Substitutions in an antibody Fv modelled against cytochrome b5

Target, cytochrome b5 from Tolypocladium (possibly one domain of it): MRATMSKKFSTADVAPHRDDANGYWLIIENDVYDISSFMSEHPGGDKVLKRFAGKNATKAFWKYHSESVLKRYGAKYKIGEVGEAAKL

Starting Fv: VH: QVQLVQSGGEVKKPGASVKVSCKASGYNITKHAMSWVRQAPGQGLEWMGWILPLYETVKYAQKVQGRVSMTIDTHTSTANMELRSLRSDDTAVYYCAKHDNDDDYGGDFHGMDVWGQGTTVTVSS VL: DVVMTQSPLSLPVTLGQPASISCRSSQSLLDDDGDDDLSWFQQRPGQSPRRLIYKASNRDSGVPDRFSGSGSGTDFTLKISRVEAEDVGVYYCMQDDDVPPTFGGGTKVEIK

Backbone model:
Amino acid sequence: MRATMSKKFSTADVAPHRDDANGYWLIIENDVYDISSFMSEHPGGDKVLKRFAGKNATKAFWKYHSESVLKRYGAKYKIGEVGEAAKL
Amino acid sequence: QVQLVQSGGEVKKPGASVKVSCKASGYNITKHAMSWVRQAPGQGLEWMGWILPLYETVKYAQKVQGRVSMTIDTHTSTANMELRSLRSDDTAVYYCAKHDNDDDYGGDFHGMDVWGQGTTVTVSS
Amino acid sequence: DVVMTQSPLSLPVTLGQPASISCRSSQSLLDDDGDDDLSWFQQRPGQSPRRLIYKASNRDSGVPDRFSGSGSGTDFTLKISRVEAEDVGVYYCMQDDDVPPTFGGGTKVEIK
């Protein structure tokens, strides 16, 4: 359960999150996920996640995964959705 | 060296099922996607589906959705494809084909770099 | 589904002469990494398909250097610089950028 309202992020907000210093984020559909803590646990390894970090990974995600993956893991890593970022 | 060795050809009646096996050697079957592709006599190649053991994902071509099952047996390093409710237009050579990965442990993949020898399935009354 | 259109469907060639096979996709095959997810396969008579080229232009190990792939986006070409007798067969392009992977209709290369 999130403590606050769902945040909105632009694609420009997501783009820098592709390394250890900034963390690893990706977009699936219209949702933004912080997968930094998942990098070492991903069955396909972290290299493929690094390739898509900071980007829209929707097409690649559905190429490799079923809906059950989002149902099992999505809520844990979701941090917001694509849109104009809310002021904090 | 990587090899895919398939089970022998089969003659089936309409309405029956067929199971084609594909034994992999020379690589870890759990690390790579495996496609099944068929070719009707005198025709081109038709993708039937793939199984991605690493991601526990199976995708089937719409034309065979509901009639096909694809599985991996990791202990025997064998991929299996079962096609049910056979029709005469399922007569074809069935191939398993391993996908190549961009890195050693999966992630992205491209092409079908190693193919089995093919299994002829003939469906006739 | 992404439609893959090959031309010509039949390609009679004189031994020692070049051959060129075209493949066009209904949408761009260029992925986010700048790679085109297009492969070329050769199927000799009575044999399984064999991959020749992956990612549009990368030749597989053991494939003779007379085979080359080129193109990007939606237009791709397989060239055989000097056709040999063993090159007889059907050639297929395939995309695996989008699900389902789809093949072109094939180009039959034969010696005239």
């Amino acid at each position: 359960m999130r403590a606050t309202m769902s945040k909105k992020f632009s694609t420009a907000d997501v783009a820098p999150h592709r390394d250890d210093a900034n963390g690893y984020w990706l977009i699936i559909e219209n949702d933004v996920y912080d997968i930094s803590s998942f990098m070492s646990e991903h069955p396909g390894g972290d290299k493929v996640l690094k390739r898509f970090a900071g980007k829209n990974a929707t097409k690649a995600f559905w190429k490799y995964h079923s809906e059950s993956v989002l149902k099992r893991y999505g809520a844990k890593y979701k941090i917001g959705e694509v849109g104009e970022a809310a002021k904090l | 060296q990587v090899q895919l060795v398939q089970s022998g050809g089969e003659v089936k009646k309409p309405g029956a099922s067929v199971k084609v096996s594909c034994k992999a050697s020379g690589y870890n079957i759990t690390k790579h996607a495996m496609s099944w592709v068929r070719q009707a006599p005198g025709q081109g190649l038709e993708w039937m589906g793939w199984i991605l053991p690493l991601y526990e994902t199976v995708k089937y071509a719409q034309k065979v959705q509901g009639r096909v099952s694809m599985t991996i047996d990791t202990h025997t390093s064998t991929a299996n494809m079962e096609l049910r409710s056979l029709r005469s237009d399922d007569t074809a050579v069935y191939y398993c084909a391993k996908h190549d990965n961009d890195d050693d442990y999966g992630g992205d993949f491209h092409g079908m770099d190693v193919w089995g020898q093919g299994t002829t399935v003939t469906v006739s009354s | 589904d992404v439609v893959m259109t090959q031309s010509p469907l039949s390609l009679p060639v004189t031994l020692g002469q070049p051959a060129s096979i075209s493949c066009r996709s209904s949408q761009s095959l260029l992925d986010d990494d700048g790679d085109d997810d297009l492969s070329w396969f050769q199927q000799r008579p009575g044999q399984s398909p064999r991959r020749l080229i992956y990612k549009a232009s990368n030749r597989d190990s053991g494939v003779p250097d007379r085979f080359s792939g080129s193109g990007s986006g939606t237009d791709f070409t397989l060239k055989i610089s000097r056709v040999e007798a063993e090159d007889v067969g059907v050639y297929y392009c395939m995309q695996d950028d989008d699900v389902p992977p789809t093949f072109g209709g094939g180009t039959k290369v034969e010696i005239k």

The site comprises the target's His42 to Gly44 loop, helical stretches bearing Lys47 to Phe52 and Thr58 to Tyr64, and neighbouring loop residues such as His65. Antibody residues are marked HC (heavy chain) or LC (light chain) and numbered sequentially along each chain; unmarked residues belong to the target. Every structure and binding outcome here is a computed prediction, not a measurement. The starting Fv is the first running best.

Round 1 makes HC Y55N and HC F109S. HC Tyr55 in CDR-H2 lies against His42, Gly44, Tyr64 and His65, and HC Phe109 in CDR-H3 against Lys63 and Tyr64. The pair comes out far behind in the prediction and is dropped. No reliable pose emerges, plausibly because small polar side chains cannot replace the lost aromatic surface.

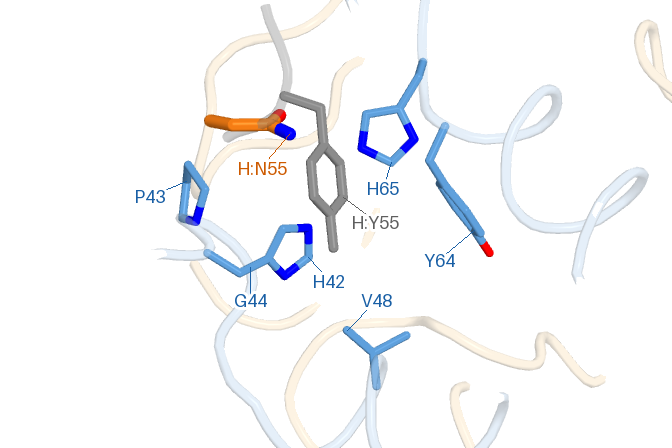
HC Y55N, with the old side chain gray, the new one orange, and target residues including His42, Tyr64 and His65 blue. Dashes in these pictures mark polar contacts in a single prediction; the text follows the consensus of the predictions, so the two can differ.

Round 2 combines HC G107M with LC D97Q. HC Gly107 in CDR-H3 grazes Gly44, Val48 and Tyr64, while LC Asp97 in CDR-L3 forms a salt bridge with Lys59. The change is predicted to be strongly deleterious. The Fv cannot be placed with confidence; crowding by methionine or loss of the charge pair could be responsible.

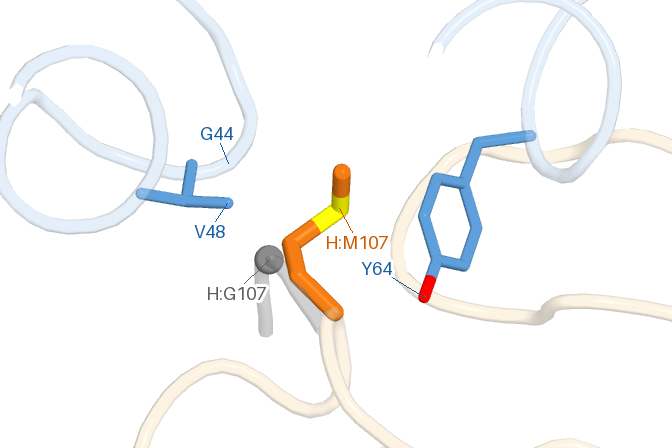
HC G107M with Gly44, Val48 and Tyr64.

Round 3 tries HC L54T, G107M, D108M and F109Y. HC Leu54 rests on Pro43 and Gly44, and HC Asp108 pairs with Arg51 and hydrogen-bonds to Tyr64. HC Gly107 skims the site, and HC Phe109 covers Lys63 and Tyr64. This variant falls behind in the prediction. Without a dependable pose, the cause cannot be traced to one substitution.

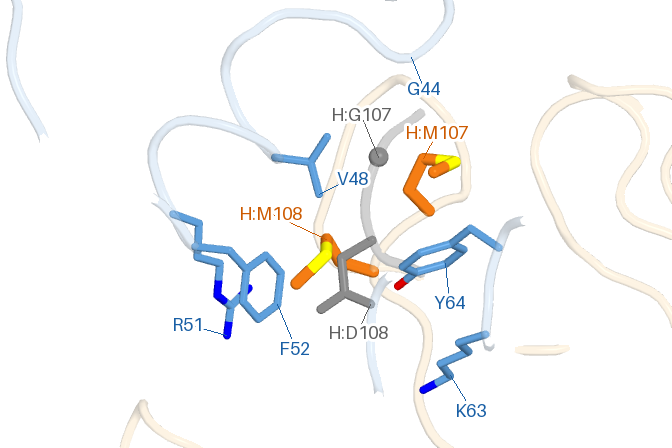
HC D108M and G107M with Val48, Arg51, Phe52 and Tyr64.

Round 4 makes HC T57D and HC G107S. HC Thr57 in CDR-H2 hydrogen-bonds to the Tyr64 backbone and leans on Tyr64 and His65; HC Gly107 makes only glancing contact. The substitutions are predicted to be deleterious, so the starting Fv remains the running best. The pose is uncertain, but aspartate lacks threonine's hydroxyl donor and methyl group, and serine may restrict the loop's shape.

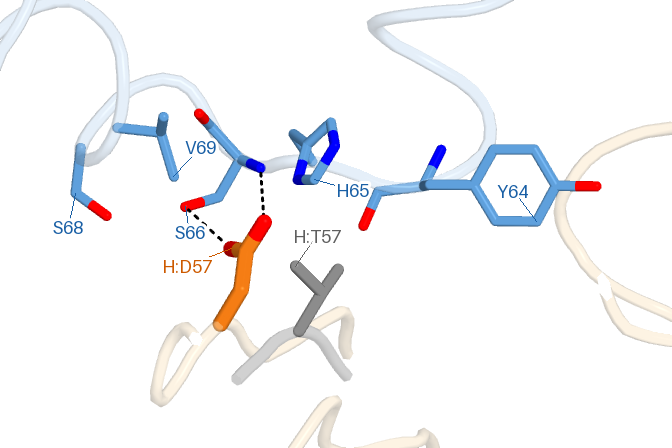
HC T57D with Tyr64, His65 and Ser66.

Round 5 pairs HC L52I with LC D33G. HC Leu52 in CDR-H2 touches Tyr64, and LC Asp33 in CDR-L1 forms a salt bridge with Arg51. The pair comes out ahead in the prediction and becomes the running best. HC Ile52 still meets Tyr64, while LC Gly33 only brushes Arg51, Phe52 and Lys55. Elsewhere HC Tyr55 reaches Pro43, HC Asp108 reaches Val48, and the LC Asp32 backbone hydrogen-bonds to Lys55. The loops may settle closer, outweighing the lost bridge, though neither substitution is tested alone.

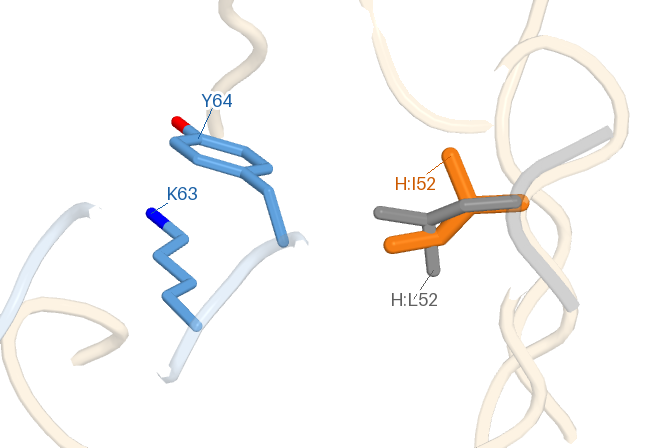
HC L52I with Lys63 and Tyr64.

Round 6 makes HC D108I and HC F109I. HC Asp108 contacts Val48, pairs with Arg51 and hydrogen-bonds to Tyr64; HC Phe109 meets Tyr64 through packing and a backbone hydrogen bond. Predicted to be beneficial together, both substitutions are carried forward. HC Ile108 lies against Val48, Phe52 and Tyr64, HC Ile109 keeps the Tyr64 contacts, and the LC Gly33 backbone bonds to Arg51. A compact, branched hydrocarbon probably suits this nonpolar patch better than a carboxylate, which is costly to strip of water.

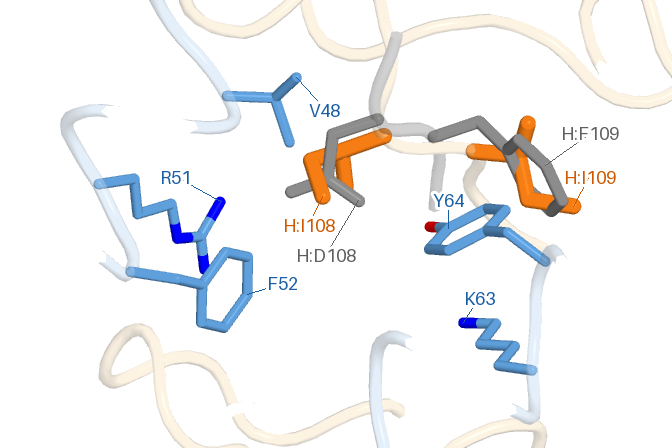
HC D108I and F109I with Val48, Arg51, Phe52 and Tyr64.

Round 7 tries HC I52L, N101D, I108D and I109F. HC Ile52 and HC Ile109 touch Tyr64, HC Ile108 covers the nonpolar patch, and HC Asn101 in CDR-H3 has no consistent contact. The prediction puts this set far behind the running best. HC Asp108 forms salt bridges with Arg51 and Lys63, HC Phe109 adds Lys63, HC Leu52 stays on Tyr64, and HC Asp101 remains unengaged. However, HC Tyr55 loses Pro43, HC Tyr105 loses Lys47, and LC Gly33 loses its bond to Arg51. The added charge pairs apparently do not repay the looser fit.

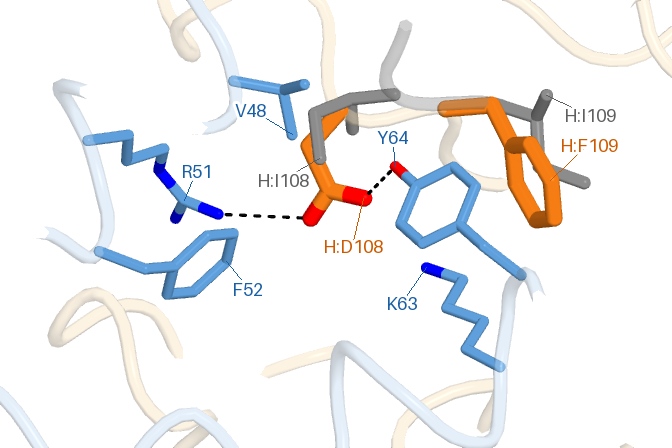
HC I108D and I109F with Arg51, Phe52, Lys63 and Tyr64.

Round 8 combines HC Y55T with LC V99F. HC Tyr55 spans His42 to Gly44, Tyr64 and His65, and LC Val99 in CDR-L3 sits against Lys63. The pair is predicted to be strongly deleterious. HC Thr55 bonds to the Tyr64 backbone and touches His65 but misses the His42 loop, and LC Phe99 finds no stable partner. Contacts from HC Leu54 to Pro43, HC Tyr105 to Lys47 and LC Gly33 to Arg51 also go. Threonine seems too short to bridge the site, and phenylalanine may fit poorly beside Lys63.

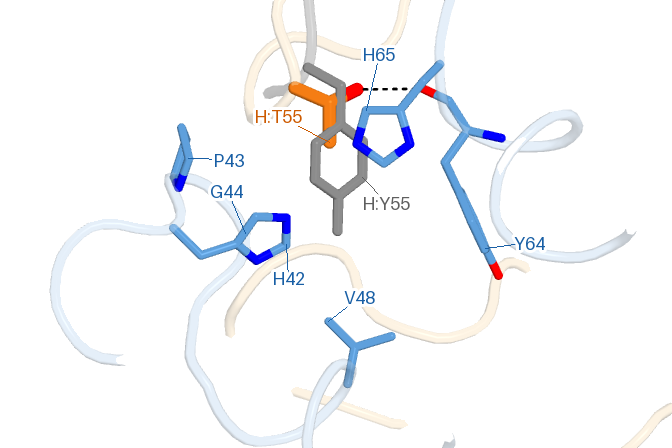
HC Y55T with His42, Pro43, Gly44, Tyr64 and His65.

Round 9 makes HC G106D, LC D32E and LC D37A. HC Gly106 grazes Gly44; in CDR-L1, LC Asp32 rests on Phe52 and LC Asp37 just reaches Lys63. The set is predicted to be neutral and is not kept. LC Glu32 retains Phe52 and makes a backbone bond to Lys55, the other new residues lack steady contacts, and LC Gly33 loses its Arg51 bond. Small gains and losses may cancel.

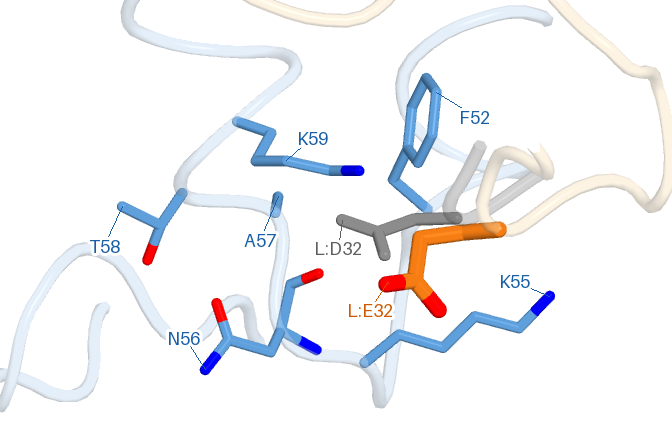
LC D32E with Phe52, Lys55 and Lys59.

Round 10 tries LC D31S, G34Y and D98N. LC Asp31 forms a salt bridge with Arg51, LC Gly34 skims that same residue, and LC Asp98 in CDR-L3 skims Lys59. This variant comes out ahead in the prediction and takes over as running best. LC Tyr34 lies against Arg51, LC Ser31 and LC Asn98 make only faint contact, and the LC Gly33 bond to Arg51 is lost. The new packing or less crowding of negative charge might help, but the contacts do not settle the cause.

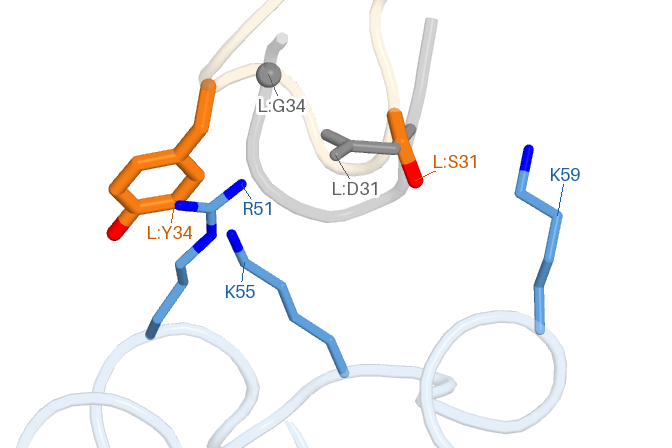
LC G34Y and D31S with Arg51, Lys55 and Lys59.

Round 11 makes HC T57R, D104N and I108Y, plus LC D97R. HC Thr57 holds Tyr64 and His65, HC Asp104 in CDR-H3 brushes Lys47, HC Ile108 covers the nonpolar patch, and LC Asp97 pairs with Lys59. In the prediction the result lands far behind. No trustworthy pose is found. Arginines facing a lysine-rich surface probably bring repulsion, and tyrosine may be too large at HC 108.

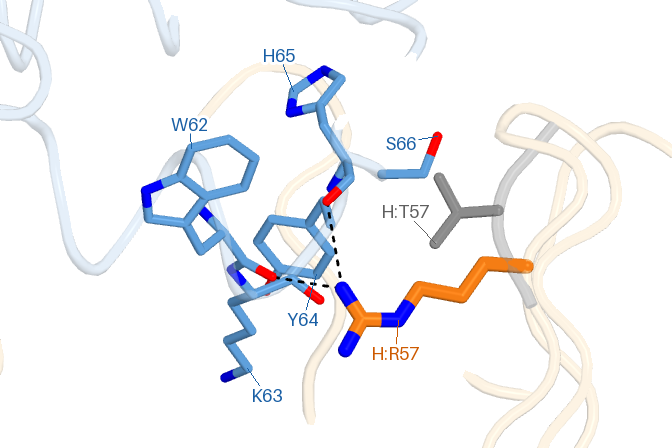
HC T57R with Trp62, Lys63, Tyr64 and His65.

Round 12 combines HC V58T, HC D104E and LC N98D. HC Val58 in CDR-H2 has no lasting contact, while HC Asp104 and LC Asn98 lightly touch Lys47 and Lys59, respectively. The predicted effect is neutral, and the running best stands. LC Asp98 now rests against Lys59, but the HC contacts are unchanged, as might be expected of conservative substitutions at the rim.

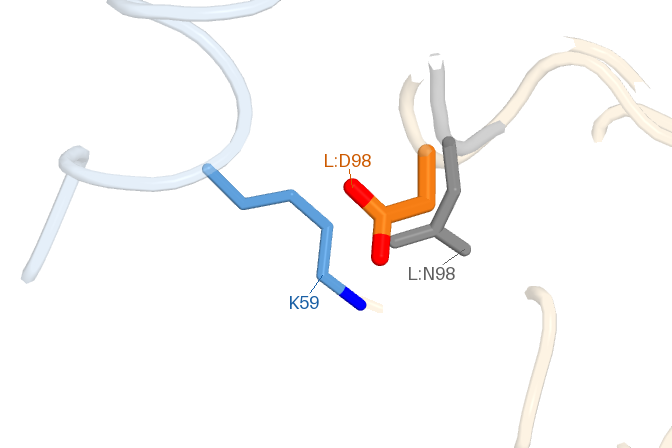
LC N98D with Lys59.

Round 13 makes HC D104E and I109F with LC S31D and Y34G. HC Asp104 brushes Lys47, HC Ile109 holds Tyr64, LC Ser31 grazes Arg51 and Lys59, and LC Tyr34 lies on Arg51. The combination is predicted to be beneficial and becomes the running best. HC Phe109 engages both Lys63 and Tyr64 through packing and backbone hydrogen bonds, while the other new residues make only marginal contact. HC Tyr105 gains a hydrogen bond to Arg51, the LC Leu30 backbone bonds to Lys59, and LC Asp32 reaches Ala57, although HC Ile108 leaves Phe52. The ring's wider reach may contribute, and LC Tyr34 appears dispensable. HC Phe109 was also present in round 7, which suggests that the loss there came from its companions.

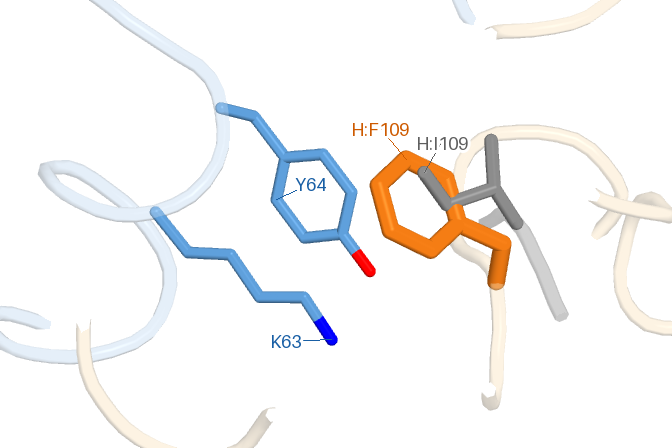
HC I109F with Lys63 and Tyr64.

Round 14 tries HC L54K and Y55F with LC G33D and V99I. HC Leu54 and HC Tyr55 cover the His42 loop, the LC Gly33 backbone bonds to Arg51 in the current model, and LC Val99 meets Lys63. The variant comes out far behind in the prediction. Its pose is unresolved, so an added positive charge, a missing hydroxyl and a stiffer CDR-L1 all remain possible causes.

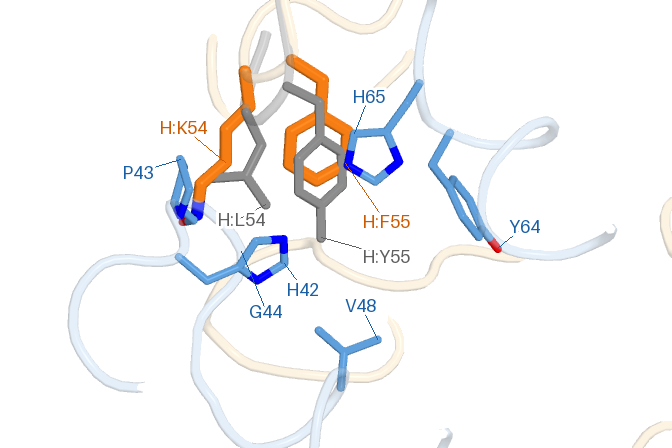
HC Y55F and L54K with His42, Pro43, Gly44 and Tyr64.

Round 15 makes HC L54I, T57I and Y105H. HC Leu54 rests on Pro43 and Gly44, HC Thr57 bonds to the Tyr64 backbone, and HC Tyr105 in CDR-H3 lies along Lys47, Val48 and Arg51. A strongly deleterious effect is predicted. HC Ile54 scarcely reaches its loop, HC Ile57 keeps only His65, and HC His105 moves to Gly45. HC Glu104 gains a salt bridge with Lys47, but HC Phe109 loses its packing against Lys63, and LC Asp32 loses contacts with Thr58 and Lys59. Removing the hydrogen-bonding hydroxyls may let the whole Fv shift.

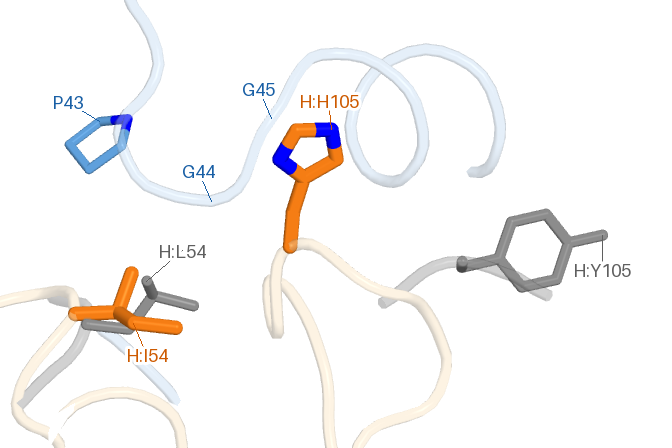
HC Y105H and L54I with Pro43, Gly44 and Gly45, the old binder laid onto the new pose.

Round 16 combines HC Y55E, HC G107V and LC G33S. HC Tyr55 bridges the His42 loop to Tyr64 and His65, HC Gly107 skims Gly44 and Tyr64, and LC Gly33 bonds through its backbone to Arg51. The prediction leaves this design far behind. No convincing pose results; a charge in place of the ring and side chains in place of the glycines could each disturb the fit.

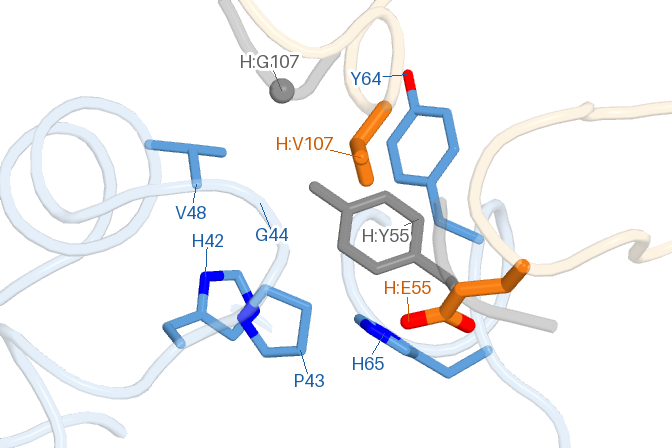
HC Y55E and G107V with His42, Gly44, Val48 and Tyr64.

Round 17 pairs HC T30K with LC N98D. HC Thr30 in CDR-H1 has no persistent contact, and LC Asn98 only brushes Lys59. The pair comes out about level in the prediction and is not kept. Neither new residue engages the target steadily, which probably explains the tolerance, although HC Tyr105 loses its hydrogen bond to Arg51.

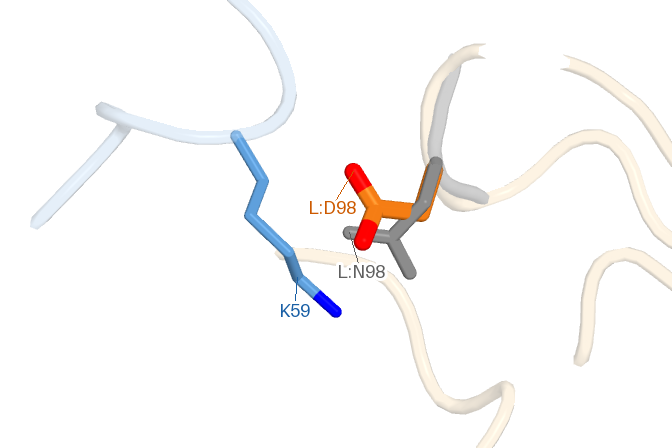
LC N98D shown with target Lys59.

The overall best is the round 13 design, which comes out far ahead of the start in the prediction and has a confidently modelled interface. Its net substitutions are HC L52I, D104E and D108I, and LC D33G and D98N.

Final Fv: VH: QVQLVQSGGEVKKPGASVKVSCKASGYNITKHAMSWVRQAPGQGLEWMGWIIPLYETVKYAQKVQGRVSMTIDTHTSTANMELRSLRSDDTAVYYCAKHDNDDEYGGIFHGMDVWGQGTTVTVSS VL: DVVMTQSPLSLPVTLGQPASISCRSSQSLLDDGGDDDLSWFQQRPGQSPRRLIYKASNRDSGVPDRFSGSGSGTDFTLKISRVEAEDVGVYYCMQDDNVPPTFGGGTKVEIK

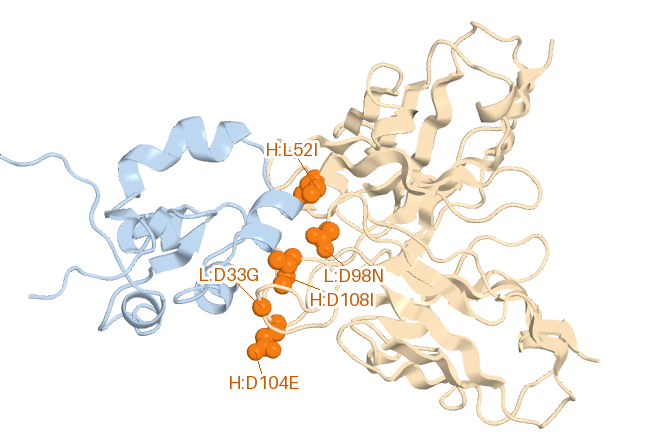
The whole final complex, with the target pale blue, the Fv pale orange, and side chains that differ from the start as orange spheres.

The predictions favor a nonpolar and aromatic core around Lys63 and Tyr64, supplied by HC Trp50, HC Ile52, HC Phe109 and LC Val99, with a compact hydrophobic residue at HC 108 against Val48. They favor HC Leu54 and HC Tyr55 over the His42 loop, HC Tyr105 along Lys47, Val48 and Arg51, and hydrogen-bond donors at HC Thr57 and HC Lys59 for the target's backbone. The light chain contributes acidic side chains: LC Asp35 pairs with Arg51, LC Asp96 with Lys63 and LC Asp97 with Lys59, while LC Asp32 bonds to the backbone of Thr58 to Ala60 beside a flexible LC Gly33.

Because substitutions always come in groups, the cautions are inferences. The predictions disfavor replacing HC Tyr55 or HC Thr57, adding a side chain at HC Gly107, and pointing new positive charges at this basic site. They also disfavor giving up packing for a salt bridge at HC 108, while peripheral positions such as HC 30, HC 58 and LC 98 appear tolerant of the changes tried.